Substitutions in a nanobody against a DnaA N-terminal domain-containing protein

The target was a DnaA N-terminal domain-containing protein from Actinomycetota.

Target sequence: MDIVAIRSQWVSILDRLERKDHIAWLAFFDARLVSIDRNTLSLDYSDSQKFATSHQFTASRQKHTALLEEAIFEVLGTKLTIAQDS

Starting nanobody, numbered sequentially along the chain: QVQLVESGGGLVQAGGSLRLSCAASGFTFSKISIYWYRQAPGKEREWVAAIIGALDITEYADSVKGRFTISRDNAKNTVYLQMNSLKPEDTAVYYCYVSQGEEYWGQGTQVTVSA

All structures and binding outcomes here were computed rather than measured.

The first step changed the nanobody's CDR3, with Y to Q at position 97 and S to F at position 99. Predicted binding was far weaker. Y97 had hydrogen-bonded to target R32 and D47, and S99 to the backbone of target D30. No reliable pose emerged, though a phenyl ring may have been too bulky for the serine's place.

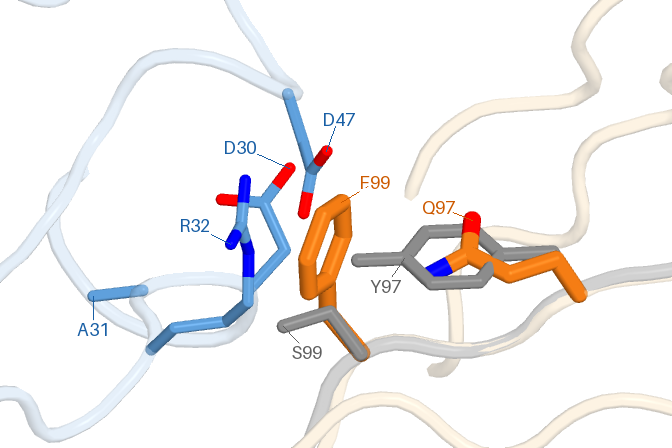
Y to Q at 97 and S to F at 99, overlaid on the earlier pose, with old side chains gray, new ones orange, and target D30, R32 and D47 blue. The close-ups each come from a single predicted structure, whose polar contacts are dashed; the text counts only contacts that most of the models share.

Next came S to I at position 33, in CDR1, and Y to F at position 97. The pair ranked far worse than the incumbent, still the starting design. S33 had rested against target F29. Isoleucine added bulk there and phenylalanine removed a hydroxyl, but the modelled complex was too uncertain to show which mattered.

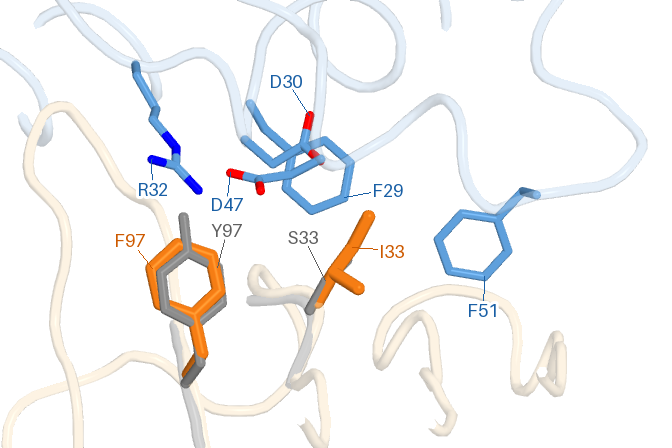
S to I at 33 and Y to F at 97, with target F29, R32 and D47.

With Y to W at position 35, in CDR1, and Y to V at position 97, predicted affinity decreased sharply. Y35 had hydrogen-bonded to target D30 while lying against D47 and F51. The larger indole may not have fitted, although the variant could not be placed with confidence.

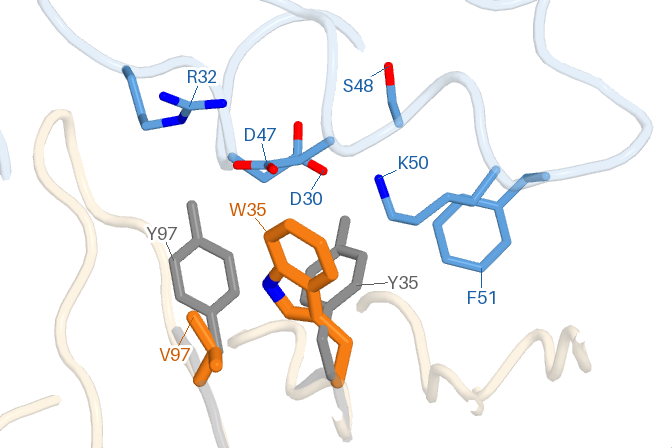
Y to W at 35 and Y to V at 97, overlaid on the earlier pose beside target D30, R32, D47 and F51.

I to L at position 32, in CDR1, and E to D at position 103, in CDR3, came out far behind in the prediction. I32 had only grazed target F29, whereas E103 had formed a salt bridge with target R32. Aspartate keeps the charge with less reach, but no dependable pose was available to test that explanation.

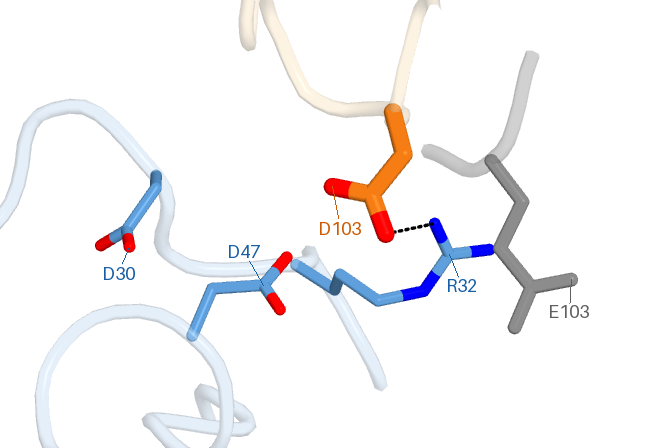
E to D at 103, with target D30, R32 and D47.

The following step combined I to V at position 52, in CDR2, with Q to Y at position 100, in CDR3. It was predicted to diminish binding greatly. I52 had packed against target F29 and F51, and Q100 against V11. Valine offered the two rings less hydrophobic surface, a possible cost, but the new contacts were unresolved.

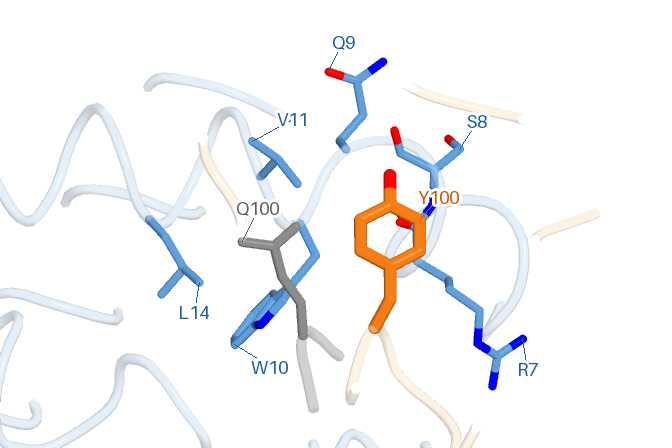
Q to Y at 100, with target R7, W10, V11 and L14.

In CDR1, K to F at position 31 and S to M at position 33 ranked worse. K31 had formed salt bridges with target D15 and E18 and leaned on W25. The variant's placement was uncertain, but phenylalanine cannot pair with those charges, and methionine needs more room than serine.

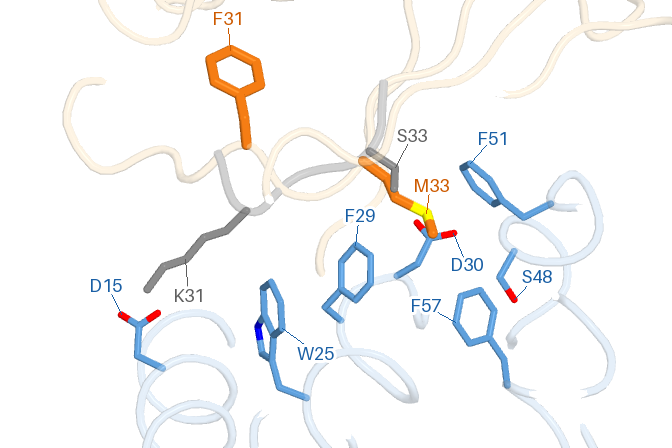
K to F at 31 and S to M at 33, with target D15, W25 and F29.

S to Q at position 33 and S to V at position 99 gave weaker predicted binding. Q33 still touched target F29. V99 packed against target D30, R32 and D47 but lacked serine's hydrogen bond to the D30 backbone. Binder Y97 and E103 also lost interactions with R32, and G101 lost its backbone bond to target A31, suggesting that added bulk had disturbed CDR3.

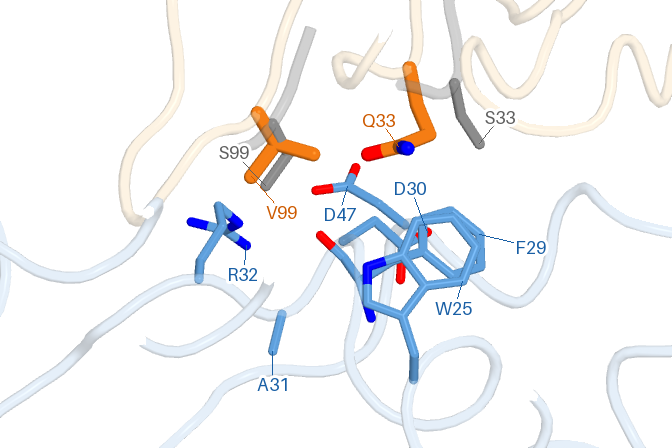
S to Q at 33 and S to V at 99, with target F29, D30, R32 and D47.

S to A at position 33 and I to R at position 57, in CDR2, ranked better, and this design became the incumbent. A33 kept the contact with target F29 and added F51. Where I57 had made no consistent contact, R57 lay against F51 and hydrogen-bonded to its backbone. A small nonpolar group between aromatic rings and arginine's longer reach could each have helped.

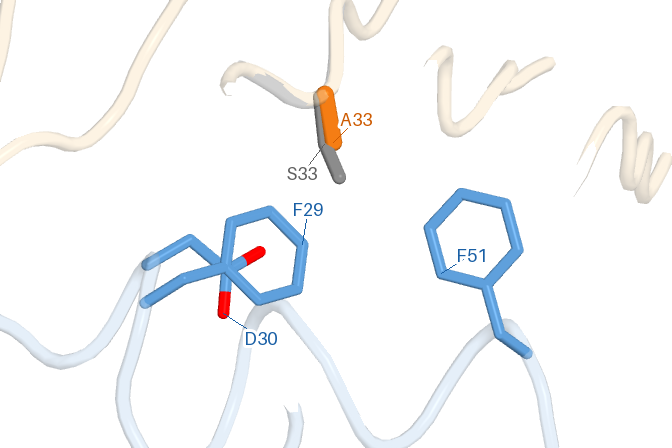
S to A at 33, with target F29, D30 and F51.

On that background, I to V at position 32 and A to F at position 50, in CDR2, made predicted binding far weaker. I32 had been marginal to the interface, while A50 had sat directly against target F51. There may have been no room for another ring, though no trustworthy pose confirmed it.

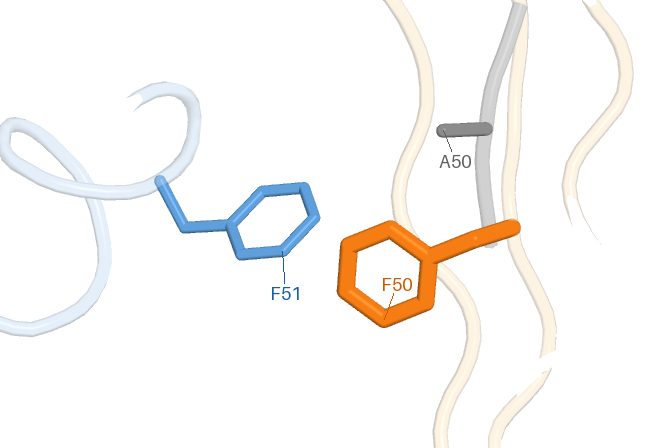
A to F at 50, with target F51.

Two CDR2 substitutions followed, G to I at position 53 and E to S at position 59. Predicted affinity increased, and both were kept. Position 53 made no lasting target contact before or after. E59 had packed against target K50 and F51, while S59 retained F51 and hydrogen-bonded to the K50 backbone. That bond may have contributed, even as binder A33 lost touch with F51.

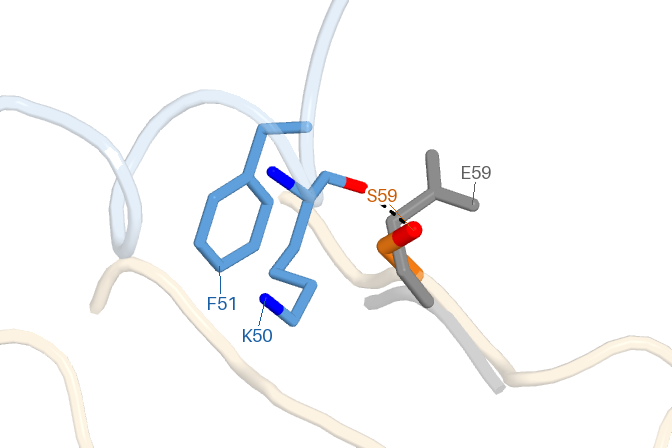
E to S at 59, with target K50 and F51.

K to M at position 31 and S to M at position 59 fell far behind the new incumbent in the prediction. M31 still lay on target W25 but had no salt bridges to D15 and E18. M59 still touched target F51 but had no bond to K50. Packing alone apparently could not make up for the polar interactions.

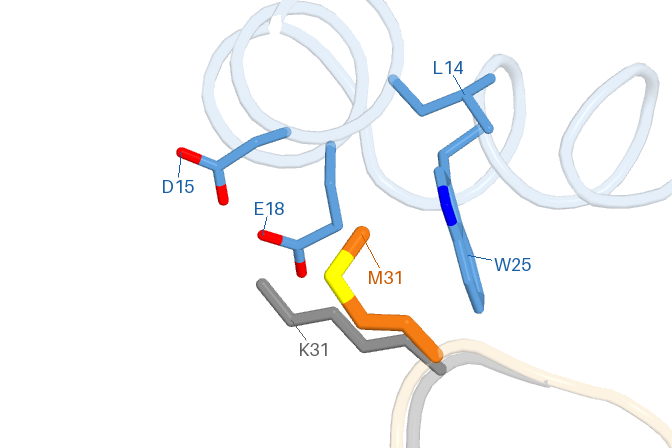
K to M at 31, with target D15, E18 and W25.

Y to F at position 35 and I to L at position 51, in CDR2, ranked worse. F35 kept the ring's contacts with target D47, K50 and F51 but lost the hydrogen bonds to D30 and the D47 backbone. Binder Q100 also left target V11. Since position 51 only brushed the target either way, the missing hydroxyl seemed the likelier cause.

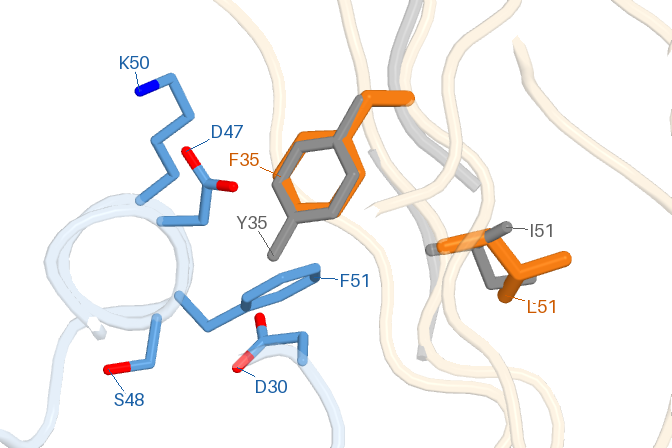
Y to F at 35 and I to L at 51, with target D30, D47, K50 and F51.

L to I at position 55, in CDR2, and Y to H at position 97 were predicted to boost binding, and both entered the incumbent. I55 met target L26 as leucine had. H97 gave up tyrosine's hydrogen bonds to target R32 and D47 and scarcely reached R32. Nearby, binder S99 switched its hydrogen bond from the D30 backbone to R32, and E102 gained a salt bridge with target R7. However, binder E103 lost its salt bridge and Y35 its bond to the D47 backbone, so the contacts did not clearly explain the gain.

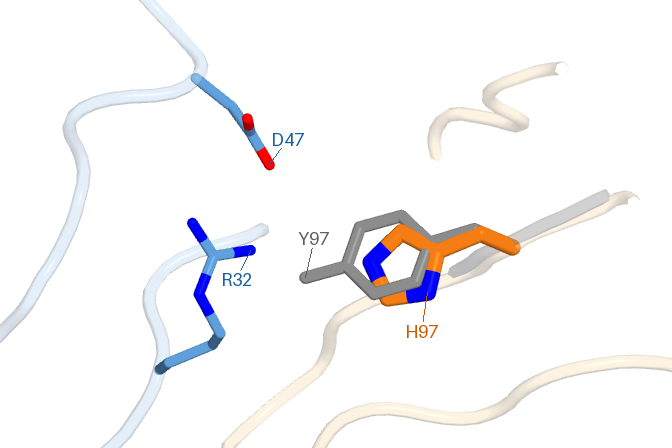
Y to H at 97, with target R32 and D47.

After S to G at position 59 and G to R at position 101, in CDR3, predicted affinity decreased steeply. G59 lost the bond to target K50 and most of the contact with F51. R101 kept glycine's backbone bonds to target A31 and L33, bonded to the R7 backbone and packed against W10 and L33. Its neighbours S99, Q100 and E102 each lost packing, so the new contacts may have come at the loop's expense.

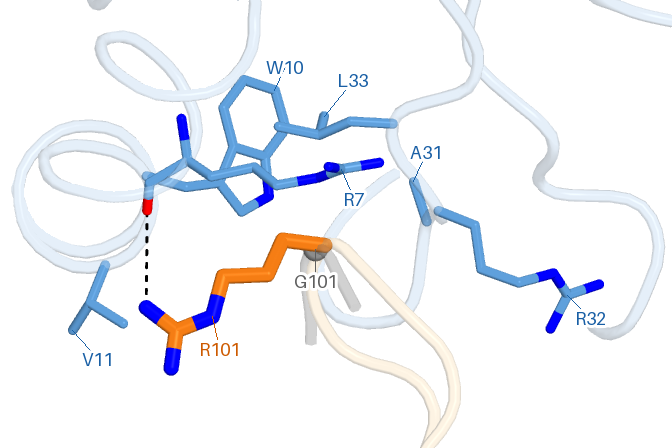
G to R at 101, with target R7, W10, A31 and L33.

I to P at position 55 and E to Y at position 103 ranked far worse. I55 had contacted target L26, and E103 target R32. Proline might have distorted CDR2, and tyrosine removed a negative charge beside the arginine, but without a credible pose both explanations were conjecture.

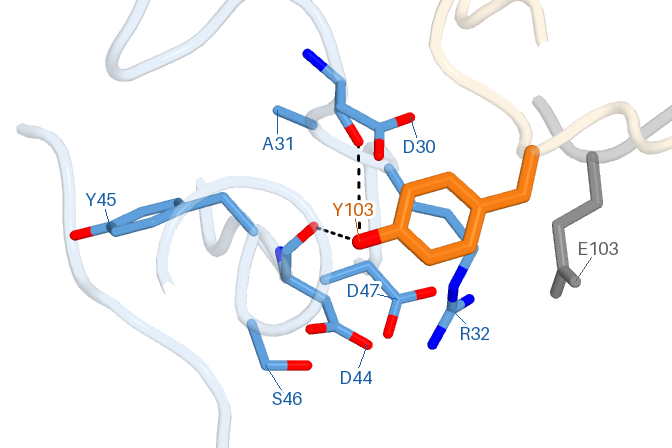
E to Y at 103, with target D30, R32 and D47.

G to I at position 101 and E to H at position 102 left predicted binding far weaker. I101 made no stable contact, forfeiting the backbone bonds to target A31 and L33. H102 lost the salt bridge to target R7 and only skimmed R32, against which binder S99 no longer packed. A beta-branched residue may have prevented the loop from pairing with the target's strand.

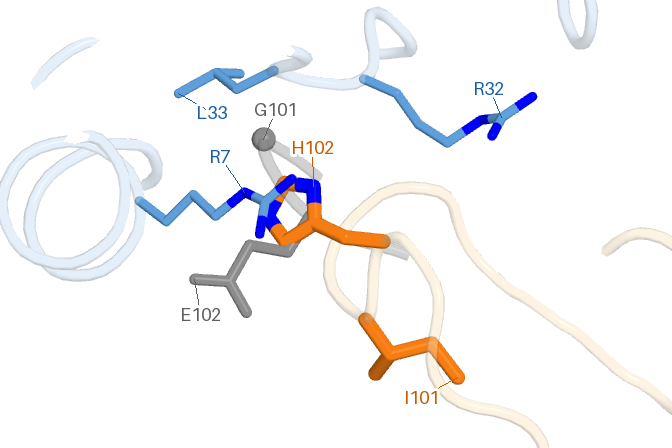
G to I at 101 and E to H at 102, with the old binder overlaid on the new pose beside target R7, R32 and L33.

Y to A at position 35 and Q to N at position 100 came out far behind in the prediction. Alanine removed both the hydroxyl that had bonded to target D30 and the ring that had met D47, K50 and F51. Asparagine shortened the side chain facing target V11. No convincing arrangement was found for the variant.

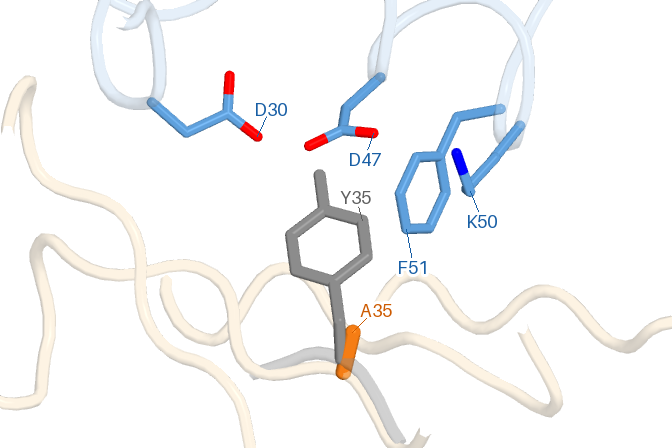
Y to A at 35, overlaid on the earlier pose beside target D30, D47, K50 and F51.

The best design overall carried the new residues A33, I53, I55, R57, S59 and H97, and it ranked far better than the start, with a confidently predicted interface.

Final sequence: QVQLVESGGGLVQAGGSLRLSCAASGFTFSKIAIYWYRQAPGKEREWVAAIIIAIDRTSYADSVKGRFTISRDNAKNTVYLQMNSLKPEDTAVYYCHVSQGEEYWGQGTQVTVSA

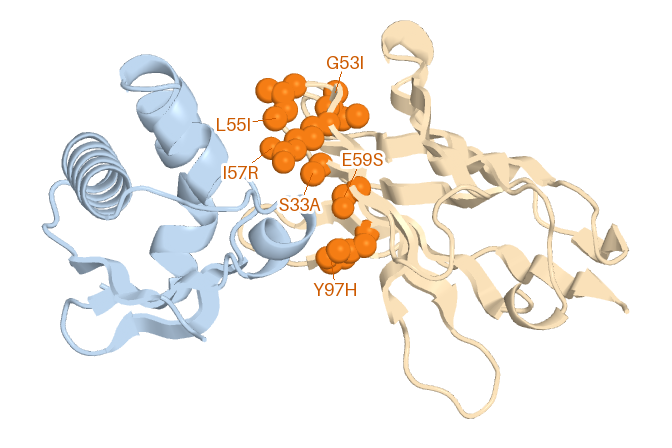
The whole final complex, with the target pale blue, the nanobody pale orange and the substituted side chains as orange spheres.

Because substitutions always came in pairs, the preferences at single positions were inferences. The predictions favored a binder that covered target F29 and F51 with small residues at 33 and 50, an isoleucine at 52 and a long arginine at 57, while an aliphatic residue at 55 met target L26. Around that patch they favored polar partners: K31 for target D15 and E18, the Y35 hydroxyl for D30, and S59 for the K50 backbone. In CDR3 they favored a small polar S99 beside target R32, supported by H97 and E103, with G101 pairing to the target backbone at A31 and L33 and an acidic E102 facing R7. The changes to avoid were extra bulk at binder positions 33, 50, 99 and 101, loss of charge at 31 or 102, and removal of the hydroxyls at 35 and 59.